# Reading a nanobody interface through its swaps

The target, a WYL domain-containing protein from Lachnospiraceae (possibly a single domain of it): MGNTINLGRMISCEKYNGTLSLEKDNLLRPRKVIFELVDKRNALERVLLHFAHFEKHVKKLDDLHYLITIFYDKEDETEMLIRILSFGPMIKVTAPKHFVGLIKKRLIEQKSCGL

The starting binder, a nanobody: QVQLVESGGGLVQAGDSLRLACAASGISISDYNMGWFRQAPGKEREYIARIYAVSGPTYYADSVKGRYTISRDNAKNTAYLQMNSLKPEDTANYYCAAAGEDEPVTPDNPPLYWGQGTQVTVSS

Predicted structure:
């Protein structure tokens, strides 16, 4: 449904050489999540489709692995978490610390519910 | 100014262990992916280990898997490479490397910062 967006080499370096007003802009900047993806069962294509309307950077690690950054608005964070979790073992969130914490918290709560 | 300074190299016997340290200044390694490379005389530089900023180790070269362990201590702003069961073929200059958390440390994606290297020599 969405188009694949390939903005990987340009996005953050070009937009930002601001002044002290950047502190206010930094409070309004989108959040990001960074994860490693193993491209089995077309996982790369599925990730690009599921996040088609998000700004993202894709960097190849090797034949099967990619490091992907997705930028999102704070209001979408729960949806981001749910979508990322839906990929199961294909995705390992590596940054930022806040998002890794959200993943761990959700997984602990699911384990408790399974009892 | 960012610096990565390796230490802990030296001359050891086959079978020995060494622990390399990579002390950083000018950055907080808690925000960086870290890696180790090595280069033996007359050979191309070999990528040997990676650890993500928040996650644990994610890569070891087959030549060192099971013998080497990459780690970090963010409080000391230092990355480590524990090298066990050393062999003469592990003789090389060892380099620490750092990249932003959105950049992998890989042979094809040059890291943002490099150390100057520390020599490890393993005699028979």
């Amino acid at each position: 449904m969405g188009n694949t967006i390939n903005l990987g080499r340009m996005i953050s370096c070009e937009k930002y050489n601001g002044t002290l007003s950047l502190e206010k802009d930094n409070l309004l900047r989108p959040r990001k999540v960074i994860f490693e993806l193993v491209d089995k069962r077309n996982a790369l294509e599925r990730v690009l489709l599921h996040f088609a309307h998000f700004e993202k950077h894709v960097k190849k690690l090797d034949d099967l692995h990619y490091l992907i950054t997705i930028f999102y608005d704070k209001e979408d964070e729960t949806e981001m978490l749910i979508r990322i979790l839906s990929f199961g073992p294909m995705i390992k969130v590596t940054a930022p610390k806040h998002f890794v914490g959200l993943i761990k918290k959700r997984l602990i709560e699911q384990k408790s519910c399974g009892l | 100014q960012v610096q990565l300074v390796e230490s802990g190299g030296g001359l050891v016997q086959a079978g020995d262990s060494l622990r390399l340290a990579c002390a950083a200044s000018g950055i907080s390694i808690s925000d960086y992916n870290m890696g180790w490379f090595r280069q033996a005389p007359g050979k191309e530089r070999e990528y040997i280990a990676r650890i993500y900023a928040v996650s644990g180790p994610t890569y070891y070269a087959d030549s060192v898997k099971g013998r080497y362990t990459i780690s970090r201590d963010n409080a000391k702003n230092t990355a480590y490479l524990q090298m066990n069961s050393l062999k003469p073929e592990d003789t090389a200059n060892y380099y620490c490397a750092a990249a932003g958390e959105d950049e992998p440390v890989t042979p094809d994606n040059p890291p943002l910062y490099w150390g100057q290297g520390t020599q490890v020599t393993v005699s028979s």

The site lies mostly on the target's strands. It combines hydrophobic I34, L61 and L67 with acidic E36 and D62, polar H65 and T94, and the lysines K32, K59 and K92. Helical residues K97 and V100 also take part. The nanobody meets this surface with two of its binding loops, CDR2 and CDR3.

Nothing here is measured: the complexes are computed models, and each verdict on binding comes from assessing their interfaces. A script makes each candidate by swapping binder residues in the incumbent, the best design so far. Numbering runs sequentially along each chain, without an antibody scheme.

## The strand face around target L61 and E36

Q: Binder T106, in CDR3, rests against target L61. What does T106L do?

A: Predicted affinity falls, and the nanobody no longer has a reliable placement on the target. Pairing two leucines sounds reasonable, but this spot may have little room for a larger side chain.

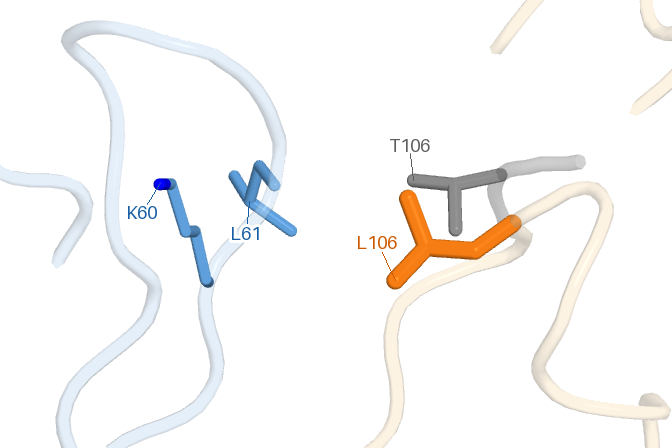
T106L beside target K60 and L61, with the old side chain in gray, the new one in orange and target residues in blue. Dashes in these pictures mark polar contacts in a single prediction; the discussion ignores those that don't recur across predictions.

Q: Binder Y52, in CDR2, hydrogen-bonds to target E36 and lies against E36, L67 and T94. Binder N33, in CDR1, has no consistent contact. How do N33E and Y52V fare together?

A: Predicted binding is reduced, and the docking becomes uncertain. Valine lacks tyrosine's reach and hydroxyl, although either swap could be responsible.

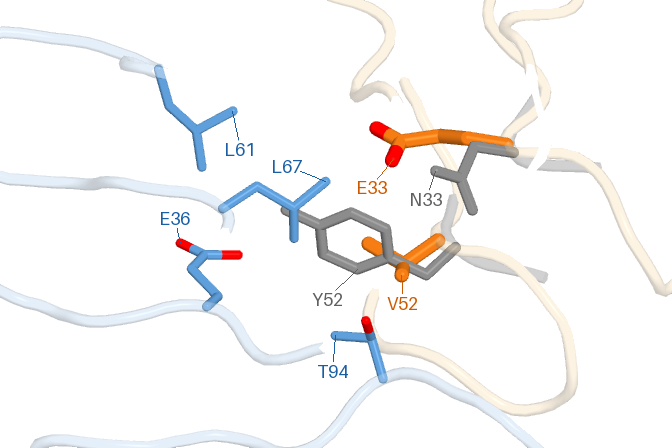
Y52V and N33E overlaid on the earlier pose, with target E36, L61, L67 and T94.

Q: Binder E101 touches target I34 and A95. What if E101V joins N33L and Y52H, which again replaces the partner of target E36?

A: The candidate's predicted affinity falls, with no dependable structure to inspect. Histidine may be too short to reproduce the tyrosine's contacts, but the three swaps cannot be separated.

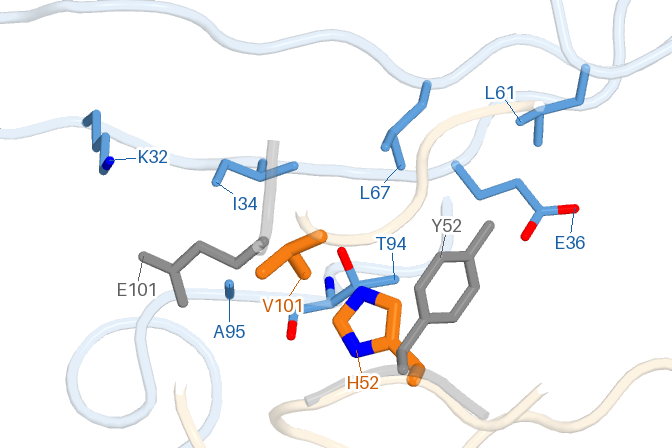
E101V and Y52H overlaid on the earlier pose, near target I34, E36, L67 and A95.

Q: What about Y52E alone, putting an acid where the ring meets target E36, L67 and T94?

A: Predicted binding is reduced, and no clear binding mode emerges. The swap removes the ring, and the new negative charge probably repels target E36.

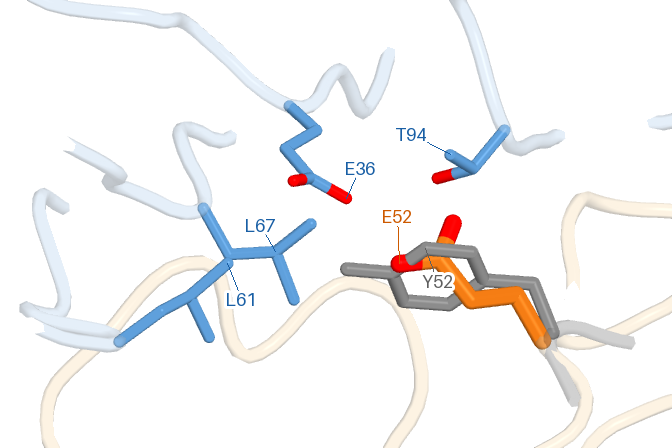
Y52E overlaid on the earlier pose, with target E36, L61, L67 and T94.

Q: Binder R50 only grazes target E36 and L61. What happens when R50H accompanies Y52L at the ring beside target E36?

A: Predicted affinity falls, leaving the complex poorly defined. Leucine cannot hydrogen-bond through its side chain and histidine is mostly neutral, so both swaps may leave target E36 less well partnered.

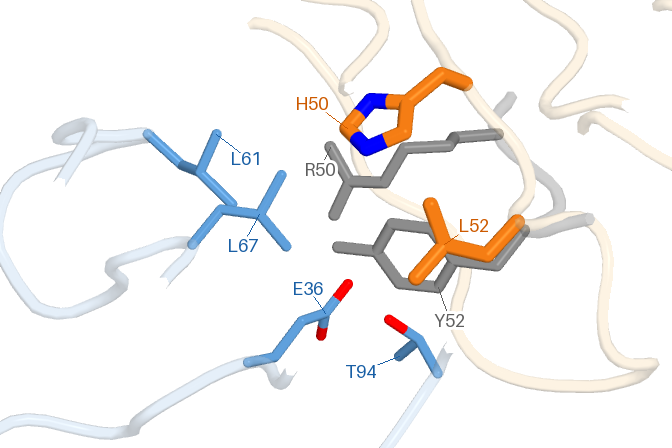
Y52L and R50H with target E36, L61, L67 and T94.

Q: Binder D102 hydrogen-bonds through its backbone to target K59. How does D102W do alongside Y52S, which removes the ring from target L67 and T94?

A: This pair reduces predicted binding and yields no trustworthy pose. A new aromatic ring in CDR3 apparently does not make up for the one lost from CDR2, though tryptophan's own effect is unknown.

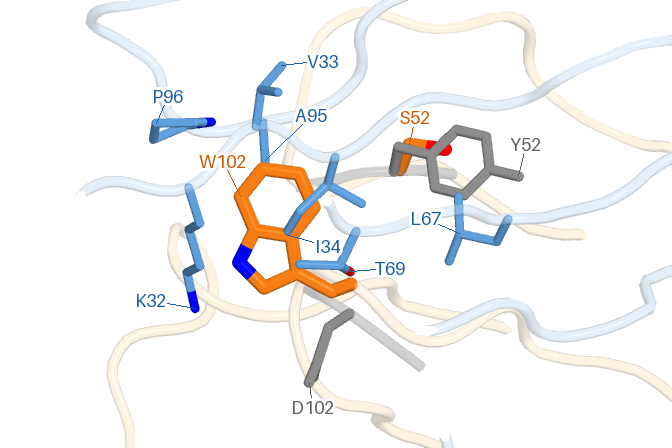
D102W and Y52S overlaid on the earlier pose, near target K32, I34, L67 and T69.

## From the target's helix to K59

Q: Binder V54 sits against target K97 and V100, binder S55 hydrogen-bonds to the backbone of target V93, and binder E101 touches target I34 and A95. What comes of V54L, S55L and E101M?

A: Predicted affinity falls, and the nanobody's position is unresolved. Crowding or the loss of polar groups could explain it, but no single swap can be blamed.

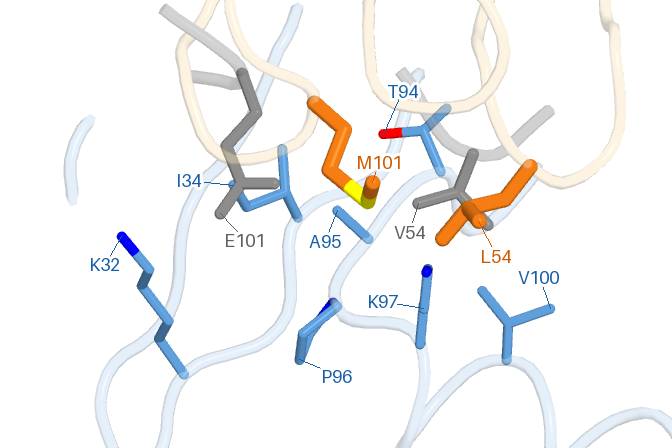
V54L and E101M near target I34, A95, K97 and V100.

Q: Binder D108, in CDR3, has no lasting contact with the target. Does D108N matter?

A: Predicted binding is essentially unchanged, so the incumbent stays. The asparagine finds no regular partner either. Elsewhere, binder S55 loses its hydrogen bond to target V93, which suggests that this bond is dispensable.

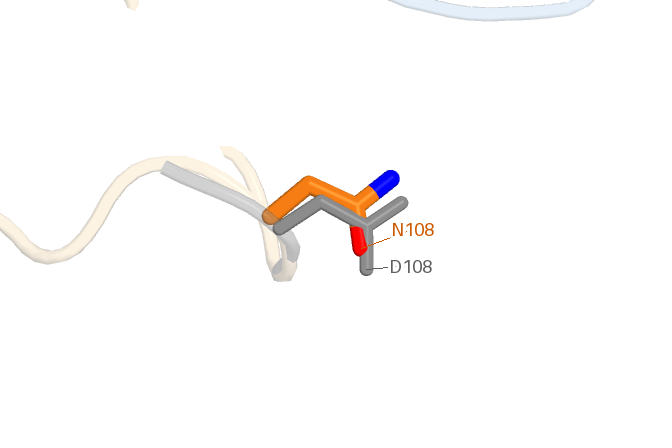
D108N, with no target residue near enough to draw.

Q: Binder E103 forms a salt bridge, a pairing of opposite charges, with target K59. What if E103D comes with N33Y, at a position without steady contact, and S55G, at the partner of target V93?

A: Predicted binding is reduced, with no convincing arrangement of the two proteins. Added bulk, a looser CDR2 and a shorter acid are all possible causes.

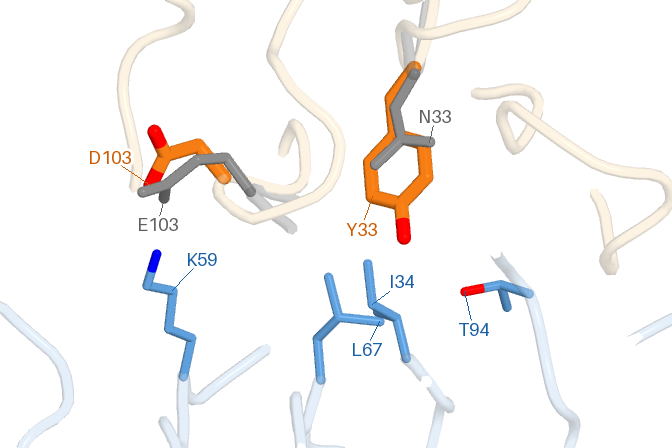
N33Y and E103D overlaid on the earlier pose, with target I34, K59, L67 and T94.

Q: What does Y52S do by itself, keeping a hydroxyl at the position that contacts target E36, L67 and T94?

A: Predicted affinity falls, and the pose is again doubtful. Serine's hydroxyl sits close to the backbone, probably too far from target E36, and there is no ring to cover the neighboring surface.

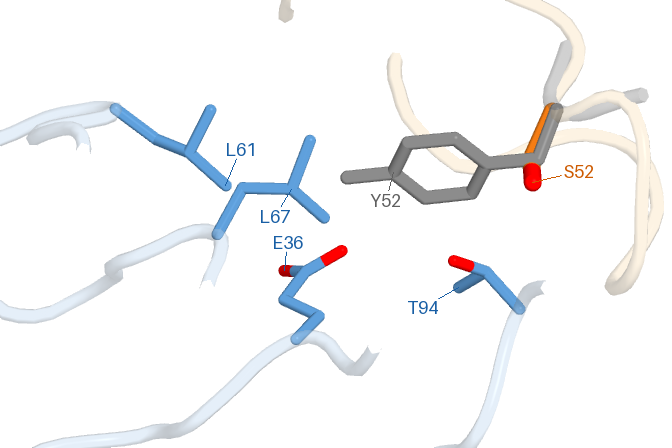
Y52S overlaid on the earlier pose, with target E36, L61, L67 and T94.

Q: Binder P104 nestles among target K59, L61 and L67, while binder P107 has no regular partner. How do P104V and P107D fare with S55G, which removes the hydroxyl bonded to target V93?

A: Together they reduce predicted binding, and the model cannot place the binder with confidence. Removing two prolines and adding a glycine may make the loops too flexible.

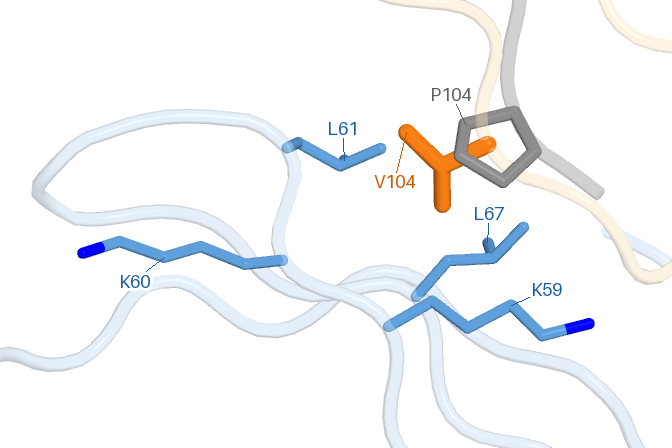
P104V overlaid on the earlier pose, with target K59, K60, L61 and L67.

## Around target K32, K92 and T94

Q: Binder G56 brushes target K92, and binder D102 has its backbone bond to target K59. What do G56S and D102E do?

A: Predicted affinity rises, and this candidate becomes the incumbent. Binder E102 trades the backbone bond for a salt bridge with target K32, and lies against K32, I34 and T69. Binder S56 skims target T94, binder V54 gains contact with T94, and binder S55 loses its bond to target V93. Glutamate's extra reach is a plausible explanation, although neither swap is tested alone.

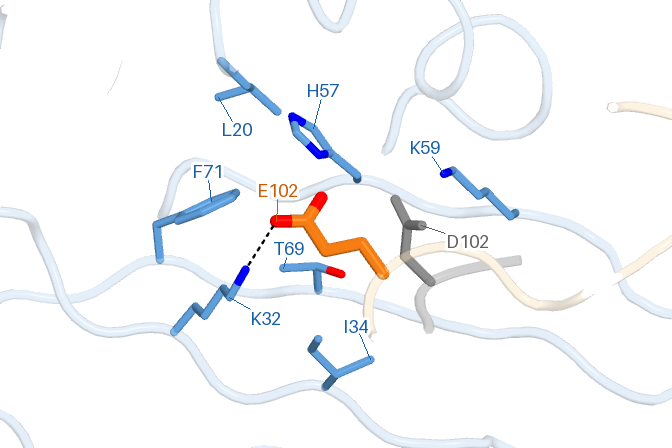
D102E among target residues including K32, I34, K59 and T69.

Q: Binder E102 now pairs with target K32 and touches I34 and T69. What is the effect of E102L?

A: Predicted affinity falls sharply, and the complex loses its well-defined pose. Leucine could suit target I34 but cannot form a salt bridge, so the charge appears to matter greatly.

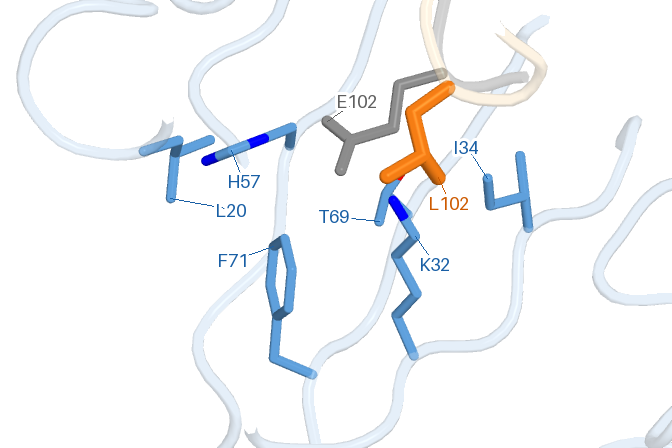
E102L overlaid on the earlier pose, near target K32, I34 and T69.

Q: In the incumbent, binder V54 leans on target T94. How does V54P fare?

A: Predicted binding is reduced, and the docking is unreliable. Proline restricts the backbone and removes its amide hydrogen, which may distort this part of CDR2.

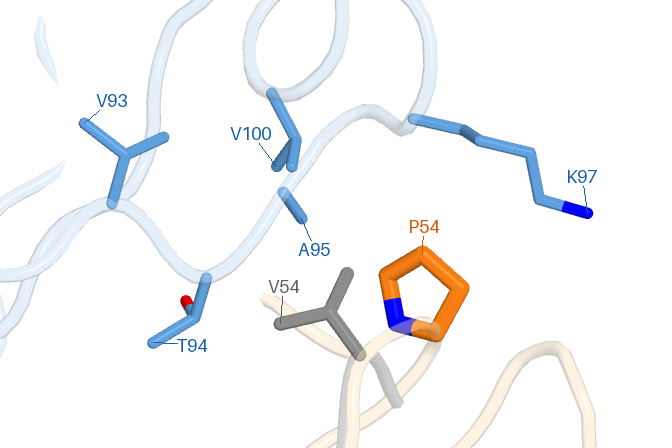
V54P with target V93, T94, A95, K97 and V100.

Q: Binder P57 lies against target E36 and K92. What follows from P57N?

A: Predicted binding is improved, and the swap is carried forward. Binder N57 makes only glancing contact with target K92 and V93, but binder S55 now settles against target T94 with a backbone-to-backbone hydrogen bond. Binder V54 shifts from target T94 to A95, and binder E102 leaves target T69. The benefit looks indirect: without proline, the loop may fit the strand more easily.

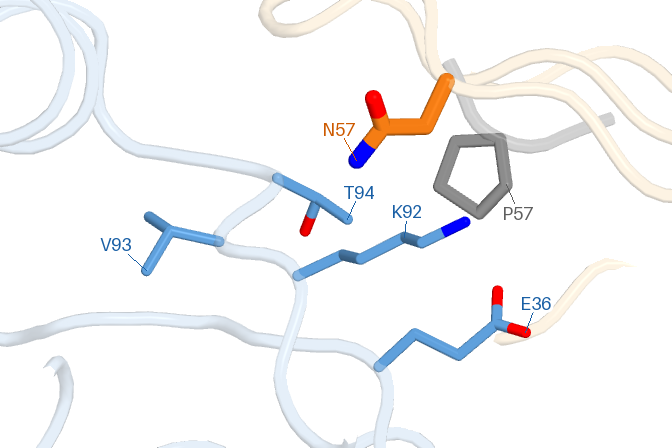
P57N with target E36, K92, V93 and T94.

## The edges at target H65, D62 and K92

Q: Binder Y52 hydrogen-bonds to target E36, binder Y59 touches target H65, and binder E103 both lies against and pairs with target K59. What about the conservative trio Y52F, Y59F and E103D?

A: Predicted affinity falls. Binder F52 keeps target L67 and T94 but loses E36, binder F59 has no steady contact, and binder D103 retains the salt bridge. Binder R50 loses a salt bridge to target E36 and its contact with L61, while binder E101 leaves target I34. Binder E102 gains target T69 and a backbone bond to K59. Weaker engagement of target E36 is a likely cause, though the swaps are not isolated.

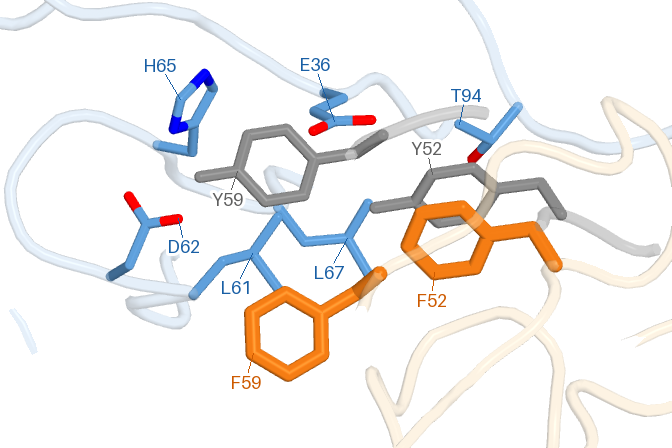
Y52F and Y59F near target E36, H65, L67 and T94.

Q: Binder N57 lightly touches target K92 and V93, binder T106 rests on target L61, and binder D108 has no stable partner. What do N57D, T106S and D108N do together?

A: Predicted affinity rises, and all three enter the incumbent. Binder D57 lies against target K92, and binder S106 keeps target L61. Binder N108 also meets L61, hydrogen-bonding to its backbone through both backbone and side chain. Binder Y59, P107 and N109 gain contacts with target E36, D62 and K59, respectively. In exchange, binder R50 leaves target L61, binder V54 leaves target A95, and binder S55 loses its backbone bond to target T94. Since D108N alone is neutral in the starting design, its new role probably depends on other swaps.

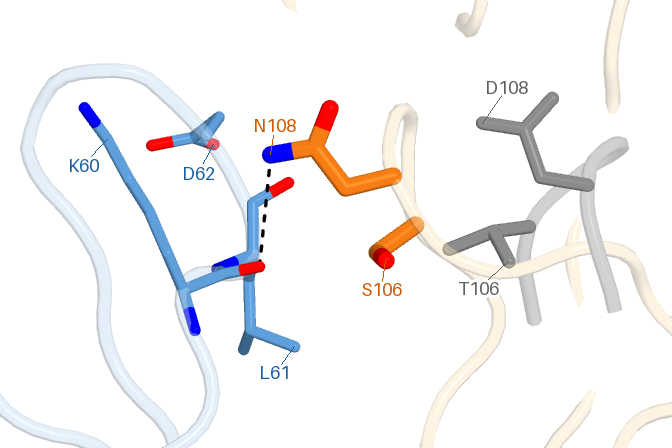
D108N and T106S with target K60, L61 and D62, the old binder overlaid on the new pose.

Q: Binder D57 sits against target K92. What does lengthening it with D57E do?

A: Predicted binding stays about the same, and the incumbent keeps D57. Glutamate holds the contact and adds a salt bridge to target K92. The cost of ordering a longer side chain and shedding its water may cancel the attraction.

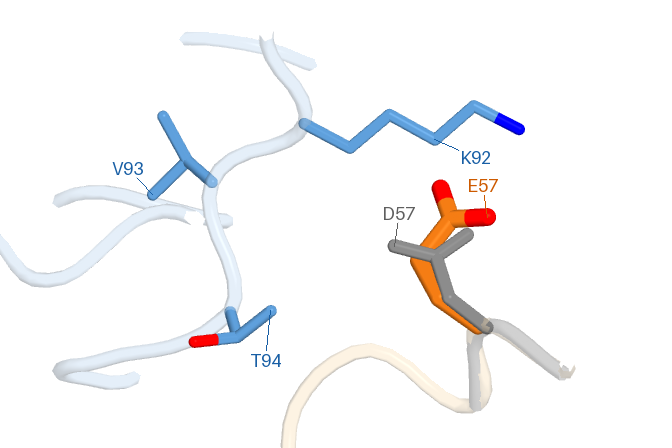
D57E with target K92, V93 and T94.

Q: Binder Y59 contacts target E36 and H65, and binder S106 contacts target L61. How do Y59F and S106F fare?

A: Predicted binding is greatly reduced. Binder F59 keeps target E36 but loses H65. Binder F106 still touches target L61, yet binder N108 loses its backbone-to-backbone bond there and binder P107 leaves target D62. Packing against target K59 passes from binder E103 to P104, and binder V54 and E101 regain target A95 and I34, respectively. Bulk at 106 may pry CDR3 from the strand, consistent with T106L, but the missing hydroxyl at 59 could also contribute.

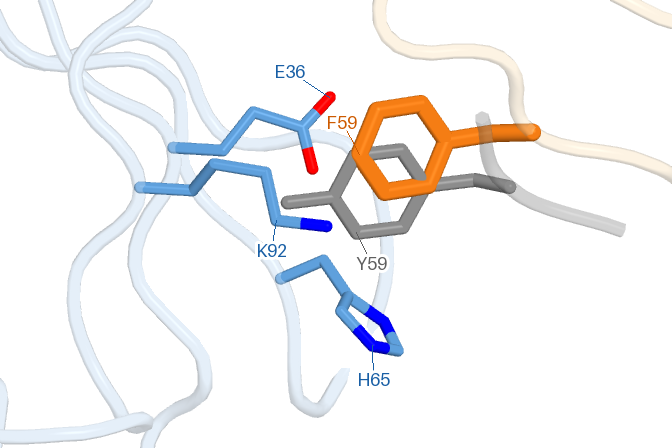
Y59F with target E36, H65 and K92.

## The whole interface

The best design overall is the candidate that adds N57D, T106S and D108N: QVQLVESGGGLVQAGDSLRLACAASGISISDYNMGWFRQAPGKEREYIARIYAVSSDTYYADSVKGRYTISRDNAKNTAYLQMNSLKPEDTANYYCAAAGEEEPVSPNNPPLYWGQGTQVTVSS

Relative to the start, it carries G56S, P57D, D102E, T106S and D108N. Its predicted binding is greatly improved, and its interface is modelled with confidence.

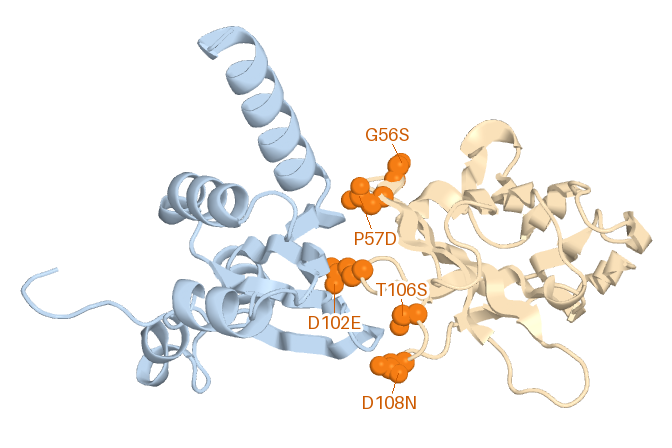
The final complex, with the target in pale blue, the binder in pale orange and side chains that differ from the start as orange spheres.

In CDR2, the predictions favor tyrosine at binder position 52, where it hydrogen-bonds to target E36 and covers T94. Binder R50 adds a salt bridge to that same acid, and binder Y59 spans target E36 and H65. Valine suits binder position 54, beside target K97 and V100, with S55 resting on target T94. At binder position 57, near target K92, a polar or acidic residue is preferred to proline, though a salt bridge there brings no clear predicted gain.

In CDR3, the predictions favor acids that reach the target's lysines: binder E102 for K32, the better-supported case, and binder E103 for K59. Binder P104 covers target L61 and L67. A small side chain at binder position 106 appears to let P107, N108 and N109 lie along target D62, L61 and K59.

The swaps to avoid, judging by these models, are replacements of Y52, proline at 54, a hydrophobic residue in place of the acid at 102, and bulk at 106. Despite its hydrophobic patches, this target is predicted to prefer well-placed charges, hydrogen bonds and loops that fit closely against its strands over added hydrophobic bulk.